Client: How does an antibody grip a largely helical site where acidic and basic side chains mingle with aromatic ones, given that burying an unpaired charge is costly? The target is a YlxP-like protein from Halanaerobium: MIIASCKLKLYLPGLSSLKDKRHIIKSLLQKSKNKFNVAAAELESQDYLQTAVIGVVTVGNDYRYLQSIMDKYLDFIDTFHEFSVDDYEVNISR

The starting antibody Fv is: VH: EVTLKESGPALVKPTQTLTLTCTFSGFNEYNPGLVVGWIRQPPGKALEWLANIYVRNSKIYNPSLKNRLTISKDTSKNQVVLTMTNMDPVDTATYYCARSADDVFDVWGQGTMVTVSS VL: DIQMTQSPSSLSASVGDRVTITCLASEDINGFNAWYQQKPGKAPKLLIYAFSELESGVPSRFSGSGSGTDYTLTISSLQPEDFATYYCQQNYDETETFGGGTKVEIK

Here is the predicted structure of the unmutated complex.
């Protein structure tokens, strides 16, 4: 059993309300779960307007396949214009 | 304010290689943070997706055409280049480049017509 | 690969009519559906993304709905500027597939 995870630190410029932020993050998490076989959650910074920390995790039996899934996930994240990625961390281990 | 423009030959002979260039302007994030796709449309027919190139230089091709297509980018020139080998008259189409957001195309170039004939 | 079967291929309608266009995916696309409008000689324009979300500047008479394999574009009261060809798209897997298009013409 091999576990892959990705932790993302996002920057969301130009927001005027936490309601707008929550909408963007909720949409991102739902699209992540719907398009990829991942569990996804907001991890930190729920009360900060311009930052968010999310995490995704999945499981498999092939390290190279899980690495390709994490690479595709990062490509997907890069298509969102509502935020930029300040930092990310990918871990793939047994 | 984001614009894209396709350039390349209007006429190509069968078996030749087509090279199309998509040039961008109007945004600061283009060079490192833009996802671009190519779509074609034969006269009177449906849209057909060809390829995407992602920020991290990943490339995804239409599976039915992937052995004929190459996509690349030159961030110093604000350009994405598509190459299609072994052109045939059935490849006659208008070719568009477009910006991808969530893998949907929200900003399109005006298109360039490419005719493939002897 | 996921195929998108769009129907009808054409229709005739009058200003004020309610128009419905359907797209069937060959497998579940989990809401990753978009709709485009194209007028003659012009590039396509995004109308709907994520099956039901209106792109900025798109009139509220356009709506999208669906789930699973079945997706629908509705124009509640057709206007003169809505006579165009409409394309559905899936963006669920790493590839993208367009439907065959629906030409909406004046009756």
């Amino acid at each position: 059993m091999i576990i892959a995870s990705c932790k993302l630190k996002l920057y969301l410029p130009g927001l005027s309300s936490l309601k707008d932020k929550r909408h963007i993050i909720k949409s991102l998490l739902q699209k992540s779960k719907n398009k990829f076989n991942v569990a996804a959650a907001e991890l930190e910074s729920q009360d900060y307007l311009q930052t968010a920390v999310i995490g995704v995790v999945t499981v498999g039996n092939d390290y190279r396949y899980l690495q390709s899934i994490m690479d595709k996930y990062l490509d997907f994240i890069d298509t969102f214009h509502e935020f930029s990625v300040d930092d990310y961390e990918v871990n793939i281990s047994r | 304010e984001v614009t894209l423009k396709e350039s390349g030959p209007a006429l190509v002979k069968p078996t030749q290689t087509l090279t199309l260039t998509c040039t961008f302007s109007g945004f600061n994030e283009y060079n490192p943070g833009l996802v671009v796709g190519w779509i074609r449309q034969p006269p009177g027919k449906a849209l057909e997706w060809l390829a995407n190139i992602y920020v991290r230089n990943s490339k995804i091709y239409n599976p039915s055409l992937k052995n004929r297509l190459t996509i690349s980018k030159d961030t110093s020139k604000n350009q994405v280049v598509l190459t299609m080998t072994n052109m045939d008259p059935v490849d006659t189409a208008t070719y568009y480049c477009a910006r991808s957001a969530d893998d949907v195309f929200d900003v399109w170039g005006q298109g360039t017509m490419v005719t493939v004939s002897s | 690969d996921i195929q998108m079967t769009q129907s009808p291929s054409s229709l005739s309608a009058s200003v004020g009519d309610r128009v419905t266009i359907t797209c069937l995916a060959s497998e579940d696309i989990n809401g990753f559906n978009a709709w485009y409008q194209q007028k003659p000689g012009k590039a396509p324009k995004l109308l709907i993304y994520a099956f039901s979300e209106l792109e900025s500047g798109v009139p509220s008479r356009f709506s999208g709905s669906g789930s699973g394999t079945d997706y629908t574009l509705t124009i509640s009261s057709l206007q003169p500027e809505d006579f165009a060809t409409y394309y559905c798209q899936q963006n669920y897997d790493e590839t993208e597939t367009f439907g065959g298009g629906t030409k909406v013409e004046i009756k």

Consultant: Every verdict on binding here rests on computed assessments of predicted structures, with nothing measured. HC and LC mark the antibody's heavy and light chains, each numbered sequentially.

Client: What happens with LC E94L, in CDR-L3?

Consultant: It ranks far worse. LC Glu94 forms a salt bridge with target Lys72, and with leucine the complex has no reliably predicted arrangement. Leucine cannot balance the lysine's charge, which probably explains the loss.

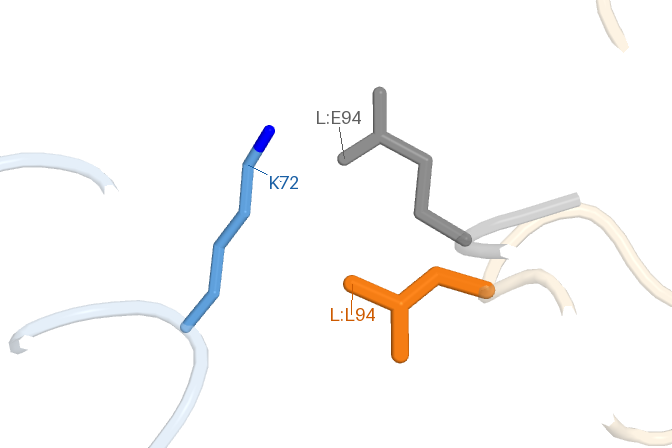
LC E94L beside target Lys72, with the old side chain gray, the new one orange and target residues blue. In every panel, a dashed line is a polar contact in that particular model; the description keeps to bonds found in a majority of the models.

Client: And HC S58L + D102L?

Consultant: The modelled interface deteriorates sharply, leaving the antibody's placement uncertain. HC Ser58 hydrogen-bonds to target Asp75, while HC Asp102 pairs with target Lys31 and bonds through its backbone to Thr79. Greasy side chains may suit neither polar spot, but their effects cannot be separated.

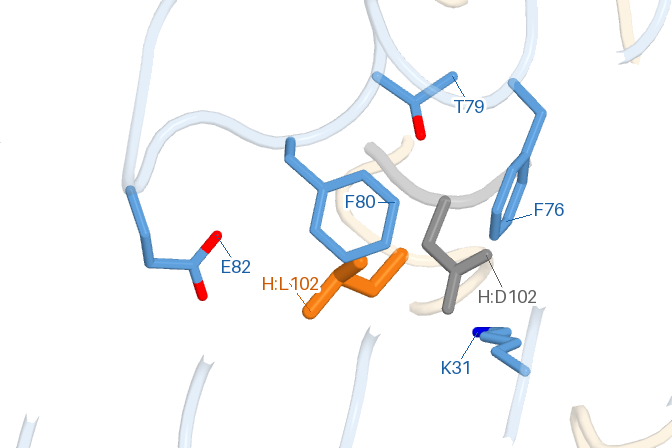
HC D102L with target Lys31, Thr79 and Phe80.

Client: What about HC V55N + LC F32V?

Consultant: This step ranks worse. HC Asn55 rests against target Asp78 as valine does. LC Phe32 covers target Lys31, Asn34 and Lys35, whereas the smaller valine misses Lys31. That lost coverage may outweigh the new contacts of HC Asp103 with target Lys35 and Thr79.

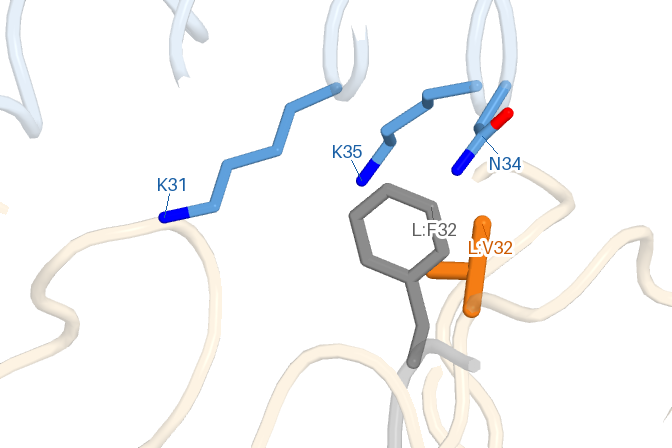
LC F32V with target Lys31, Asn34 and Lys35.

Client: How does HC R99H + LC N30Q fare?

Consultant: It is predicted to diminish binding greatly. HC Arg99 lies against target His81, and LC Asn30 hydrogen-bonds to the backbone of target Asn34. Both replacements alter side-chain reach, but with no dependable model of the variant, either could be responsible.

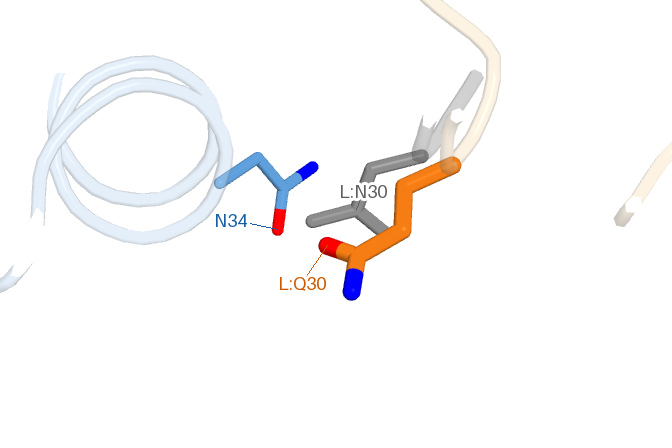
LC N30Q beside target Asn34.

Client: And HC R56N + LC E94Q?

Consultant: That ranks far worse, with no convincing docking. HC Arg56 touches target Leu74 and pairs with Asp78, while LC Glu94 pairs with target Lys72. Neutral amides can form neither salt bridge, so polarity alone seems insufficient in at least one place.

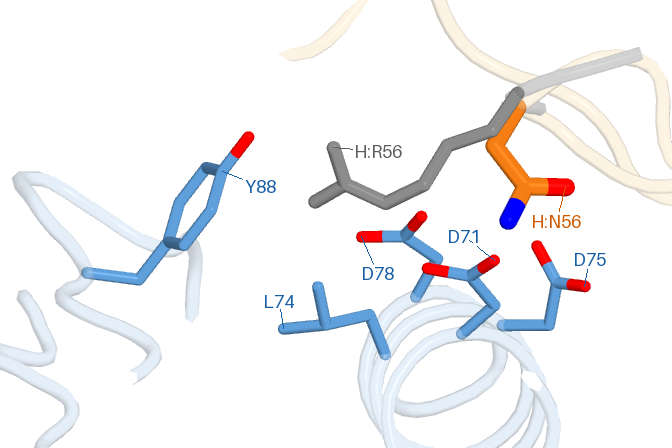
HC R56N laid onto the earlier design's pose, near target Leu74, Asp78 and Tyr88.

Client: What does HC Y54K do in CDR-H2?

Consultant: The modelled interface deteriorates badly. The ring of HC Tyr54 lies against target Asp75 and Thr79, and the lysine variant finds no trustworthy placement. A positive charge near aspartate looks attractive, but apparently cannot substitute for a broad aromatic surface.

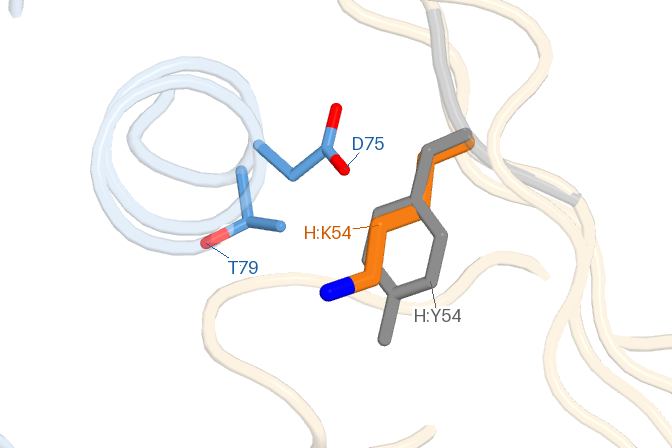
HC Y54K laid onto the earlier design's pose, beside target Asp75 and Thr79.

Client: How about HC V35H + R99S?

Consultant: Predicted binding diminishes steeply. HC Val35 and Arg99 touch target Thr79 and His81 respectively, and the variant's contacts are uncertain. Histidine might crowd the first spot, or serine might fall short of the second.

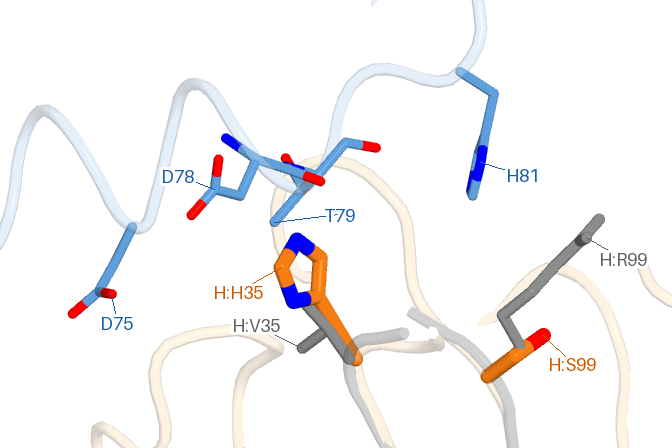
HC V35H + R99S laid onto the earlier design's pose, near target Thr79 and His81.

Client: What comes of HC D102N, in CDR-H3?

Consultant: It ranks better and becomes the best design so far. HC Asn102 gives up the salt bridge to target Lys31, but makes a backbone-to-backbone hydrogen bond with Thr79 and leans on Phe80. HC Asp103 also gains a backbone hydrogen bond to target Thr79. A closer fit of the loop plausibly repays the lost charge pair.

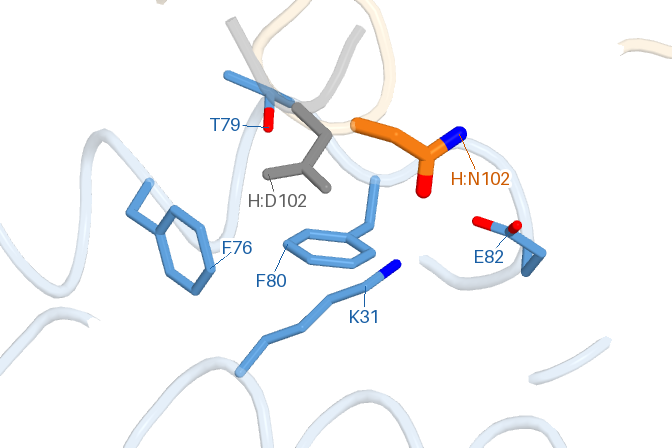
HC D102N with target Lys31, Thr79 and Phe80.

Client: Building on that, what of HC V35I + S58G?

Consultant: It ranks far worse, and the binding geometry becomes unclear. Isoleucine adds bulk where HC Val35 meets target Thr79, and glycine removes the hydroxyl that HC Ser58 offers target Asp75. Either could do the damage.

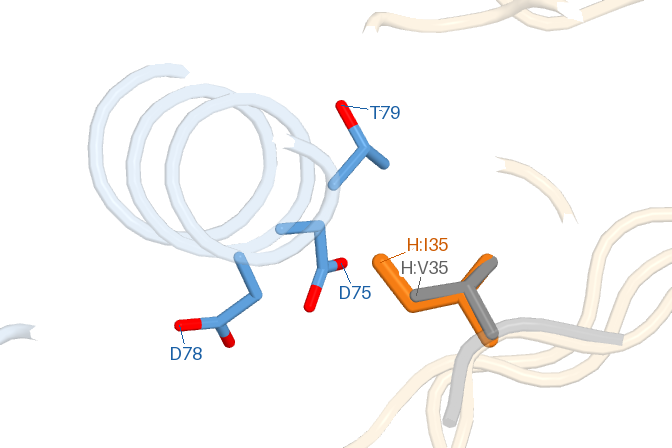
HC V35I laid onto the earlier design's pose, near target Asp75, Asp78 and Thr79.

Client: And HC Y30D + N31S, in CDR-H1?

Consultant: The ranking is essentially unchanged, and the pair is not kept. Neither position consistently touches the target before or after this step, which fits the result.

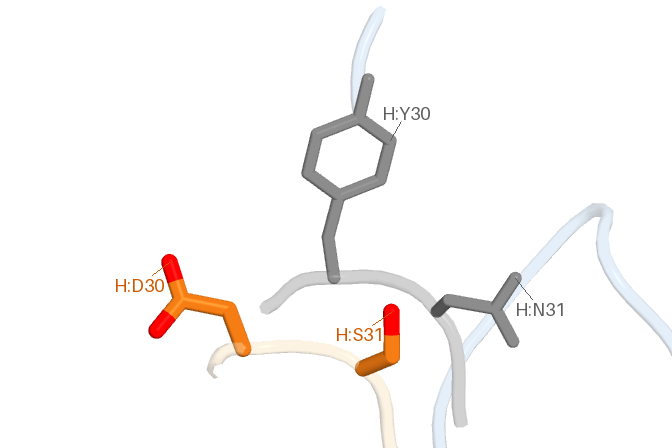
HC Y30D + N31S, with the old binder laid onto the new pose and no target residue close enough to draw.

Client: What about HC Y54F + N102K?

Consultant: This is predicted to diminish binding. HC Phe54 still meets target Asp75. HC Lys102 keeps its contacts with target Thr79 and Phe80 and adds a salt bridge to Glu82, but HC Asp103 loses its backbone bond to target Thr79. That loss, the missing tyrosine hydroxyl or repulsion from target Lys31 might outweigh the new bridge.

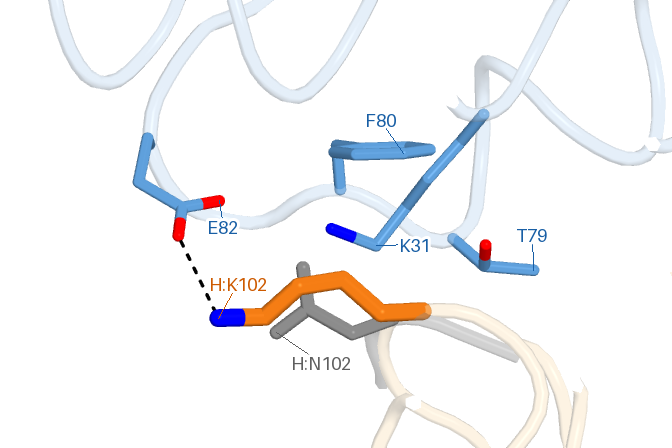
HC N102K with target Lys31, Thr79, Phe80 and Glu82.

Client: How does LC E53Q, in CDR-L2, turn out?

Consultant: The modelled interface deteriorates greatly. In the best design so far, LC Glu53 forms a salt bridge with target Lys31, whereas glutamine makes no lasting contact. Since the two side chains are similar in size, this single replacement points to charge as the cause.

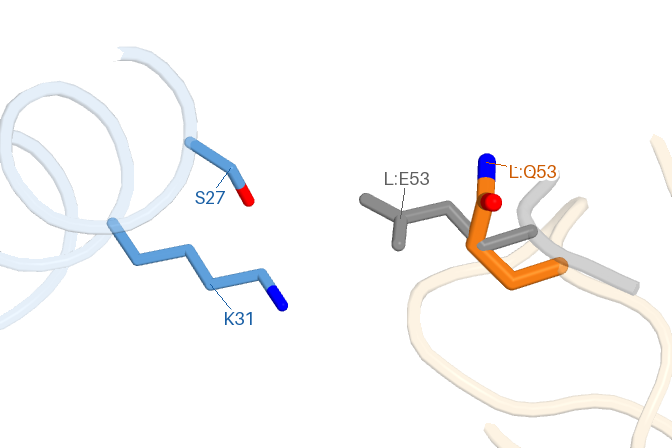
LC E53Q near target Ser27 and Lys31.

Client: And HC P32S + N102E?

Consultant: The pair is predicted to boost binding, and both are carried forward. HC Glu102 bridges to target Lys31 while keeping backbone bonding to Thr79 and contact with Phe80. Its extra length may combine the advantages of aspartate and asparagine, despite the like charge of target Glu82 nearby. HC Tyr54 regains contact with target Thr79, while HC Asp103 lets go of target Phe76 and Thr79. HC residue 32 has no stable contact either way, though removing proline could help indirectly.

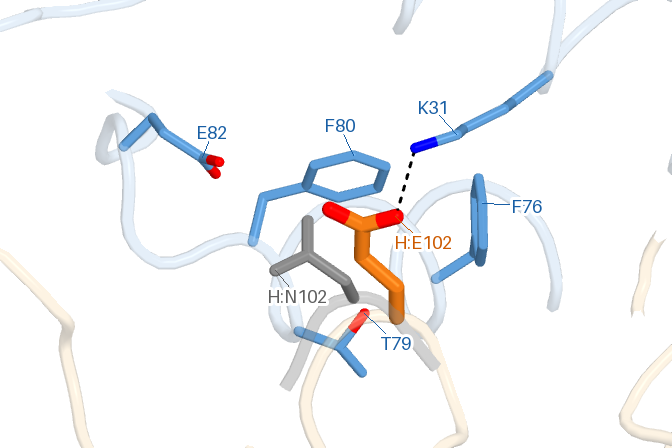
HC N102E with target Lys31, Thr79, Phe80 and Glu82.

Client: What does LC Y92K do?

Consultant: It ranks about level and is not kept. LC Tyr92 only grazes target Asn34 and Lys35 at this stage, and lysine makes a backbone hydrogen bond to Lys35. The side chain seems to matter little here.

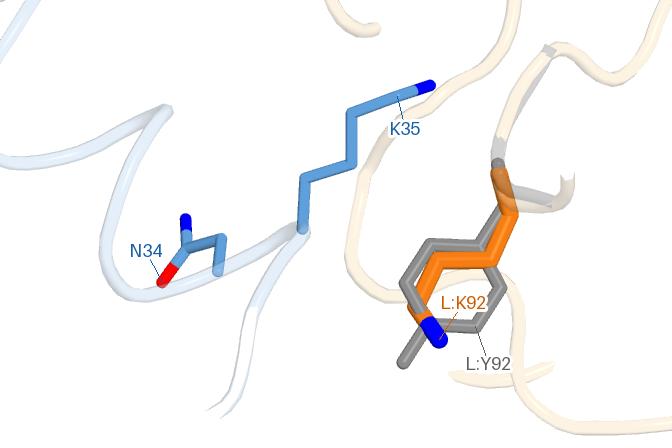
LC Y92K beside target Asn34 and Lys35.

Client: What about HC R56H?

Consultant: Binding is predicted to diminish severely, and no credible complex emerges. Histidine is shorter than arginine and mostly neutral, so it probably cannot reproduce the salt bridge to target Asp78 and the contact with Leu74. That agrees with the earlier pair that put asparagine here.

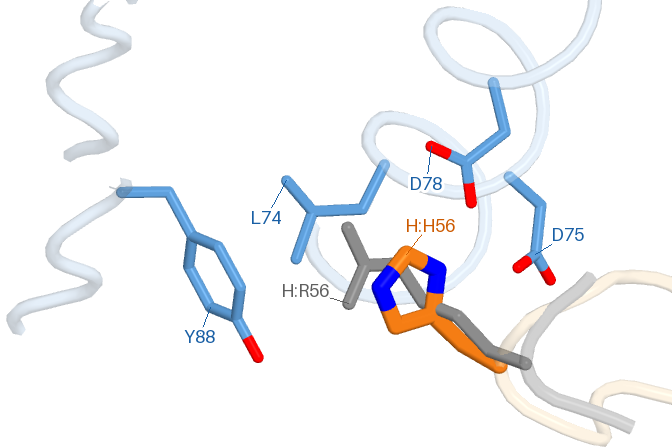
HC R56H with target Leu74, Asp78 and Tyr88.

Client: How does HC I60Y + S100V fare?

Consultant: The modelled interface improves, making this the best design so far. HC Ile60 has no regular contact, but tyrosine lies against target Lys72 and hydrogen-bonds to Asp75. HC Val100 merely brushes target Thr79, as serine does, and now His81 too. HC Arg56 also picks up target Tyr88, and HC Asp103 regains target Phe76. The tyrosine's ring and hydroxyl offer a plausible explanation, but neither replacement is tested alone.

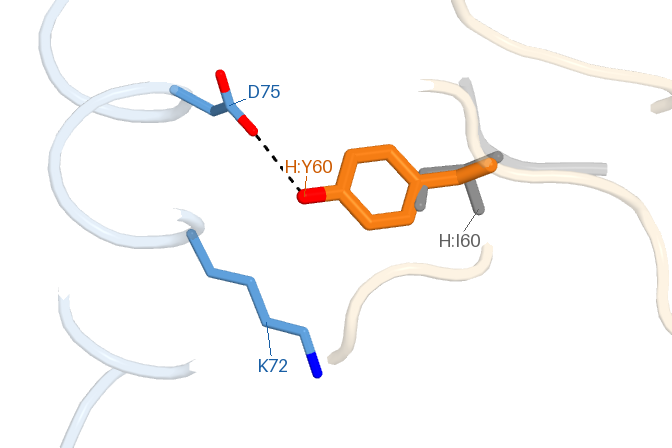
HC I60Y beside target Lys72 and Asp75.

Client: And HC Y54F + D103Y?

Consultant: It ranks worse. HC Phe54 retains contact with target Asp75 and Thr79. HC Tyr103 touches target Lys35 and Phe76 but lacks aspartate's salt bridge to Lys35. LC Tyr92 and Glu94 gain contacts with target Lys35 and Lys72 respectively, while HC Tyr60 and Ala101 lose theirs with target Lys72 and His81. The lost bridge is a reasonable suspect, although HC Y54F appears in two unfavorable pairs and may contribute.

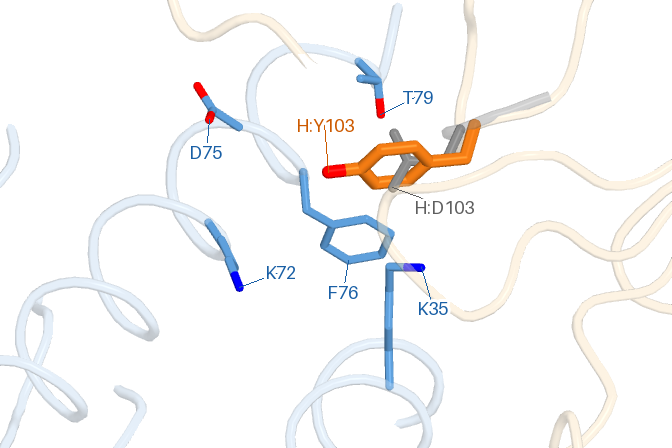
HC D103Y with target Lys35, Phe76 and Thr79.

Client: Which design is best overall?

Consultant: The one carrying HC P32S + I60Y + S100V + D102E, with LC unchanged. It ranks far better than the start, and its interface is confidently predicted. Its sequence is: VH: EVTLKESGPALVKPTQTLTLTCTFSGFNEYNSGLVVGWIRQPPGKALEWLANIYVRNSKYYNPSLKNRLTISKDTSKNQVVLTMTNMDPVDTATYYCARVAEDVFDVWGQGTMVTVSS VL: DIQMTQSPSSLSASVGDRVTITCLASEDINGFNAWYQQKPGKAPKLLIYAFSELESGVPSRFSGSGSGTDYTLTISSLQPEDFATYYCQQNYDETETFGGGTKVEIK

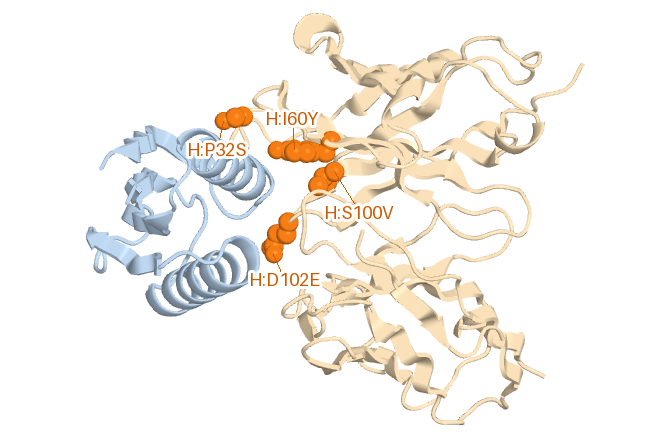
The final complex, with the target pale blue, the binder pale orange and side chains that differ from the start as orange spheres.

Client: So what does this target want from a binder?

Consultant: The predictions favor acids facing its lysines: LC Glu53 and HC Glu102 for target Lys31, HC Asp103 for target Lys35, and LC Glu94 for target Lys72. Target Asp78 calls for the long, positive HC Arg56. Single replacements support LC Glu53, LC Glu94 and HC Arg56 most directly. At HC position 102, fitting against target Thr79 and Phe80 appears to matter alongside charge.

They also favor aromatic rings along the helices, at HC Tyr54, HC Tyr60 and LC Phe32, with hydroxyls from HC Ser58 and Tyr60 for target Asp75. HC Val35, HC Arg99 and LC Asn30 look worth preserving, though that evidence comes from paired replacements. LC Tyr92 seems tolerant. So does HC Tyr30 when tested, but the final model has it touching target Tyr11, Pro13 and Ser84. The predictions discourage neutralizing the well-supported charge pairs, swapping the closely packed rings for smaller or flexible side chains, and assuming that a new salt bridge guarantees a better interface.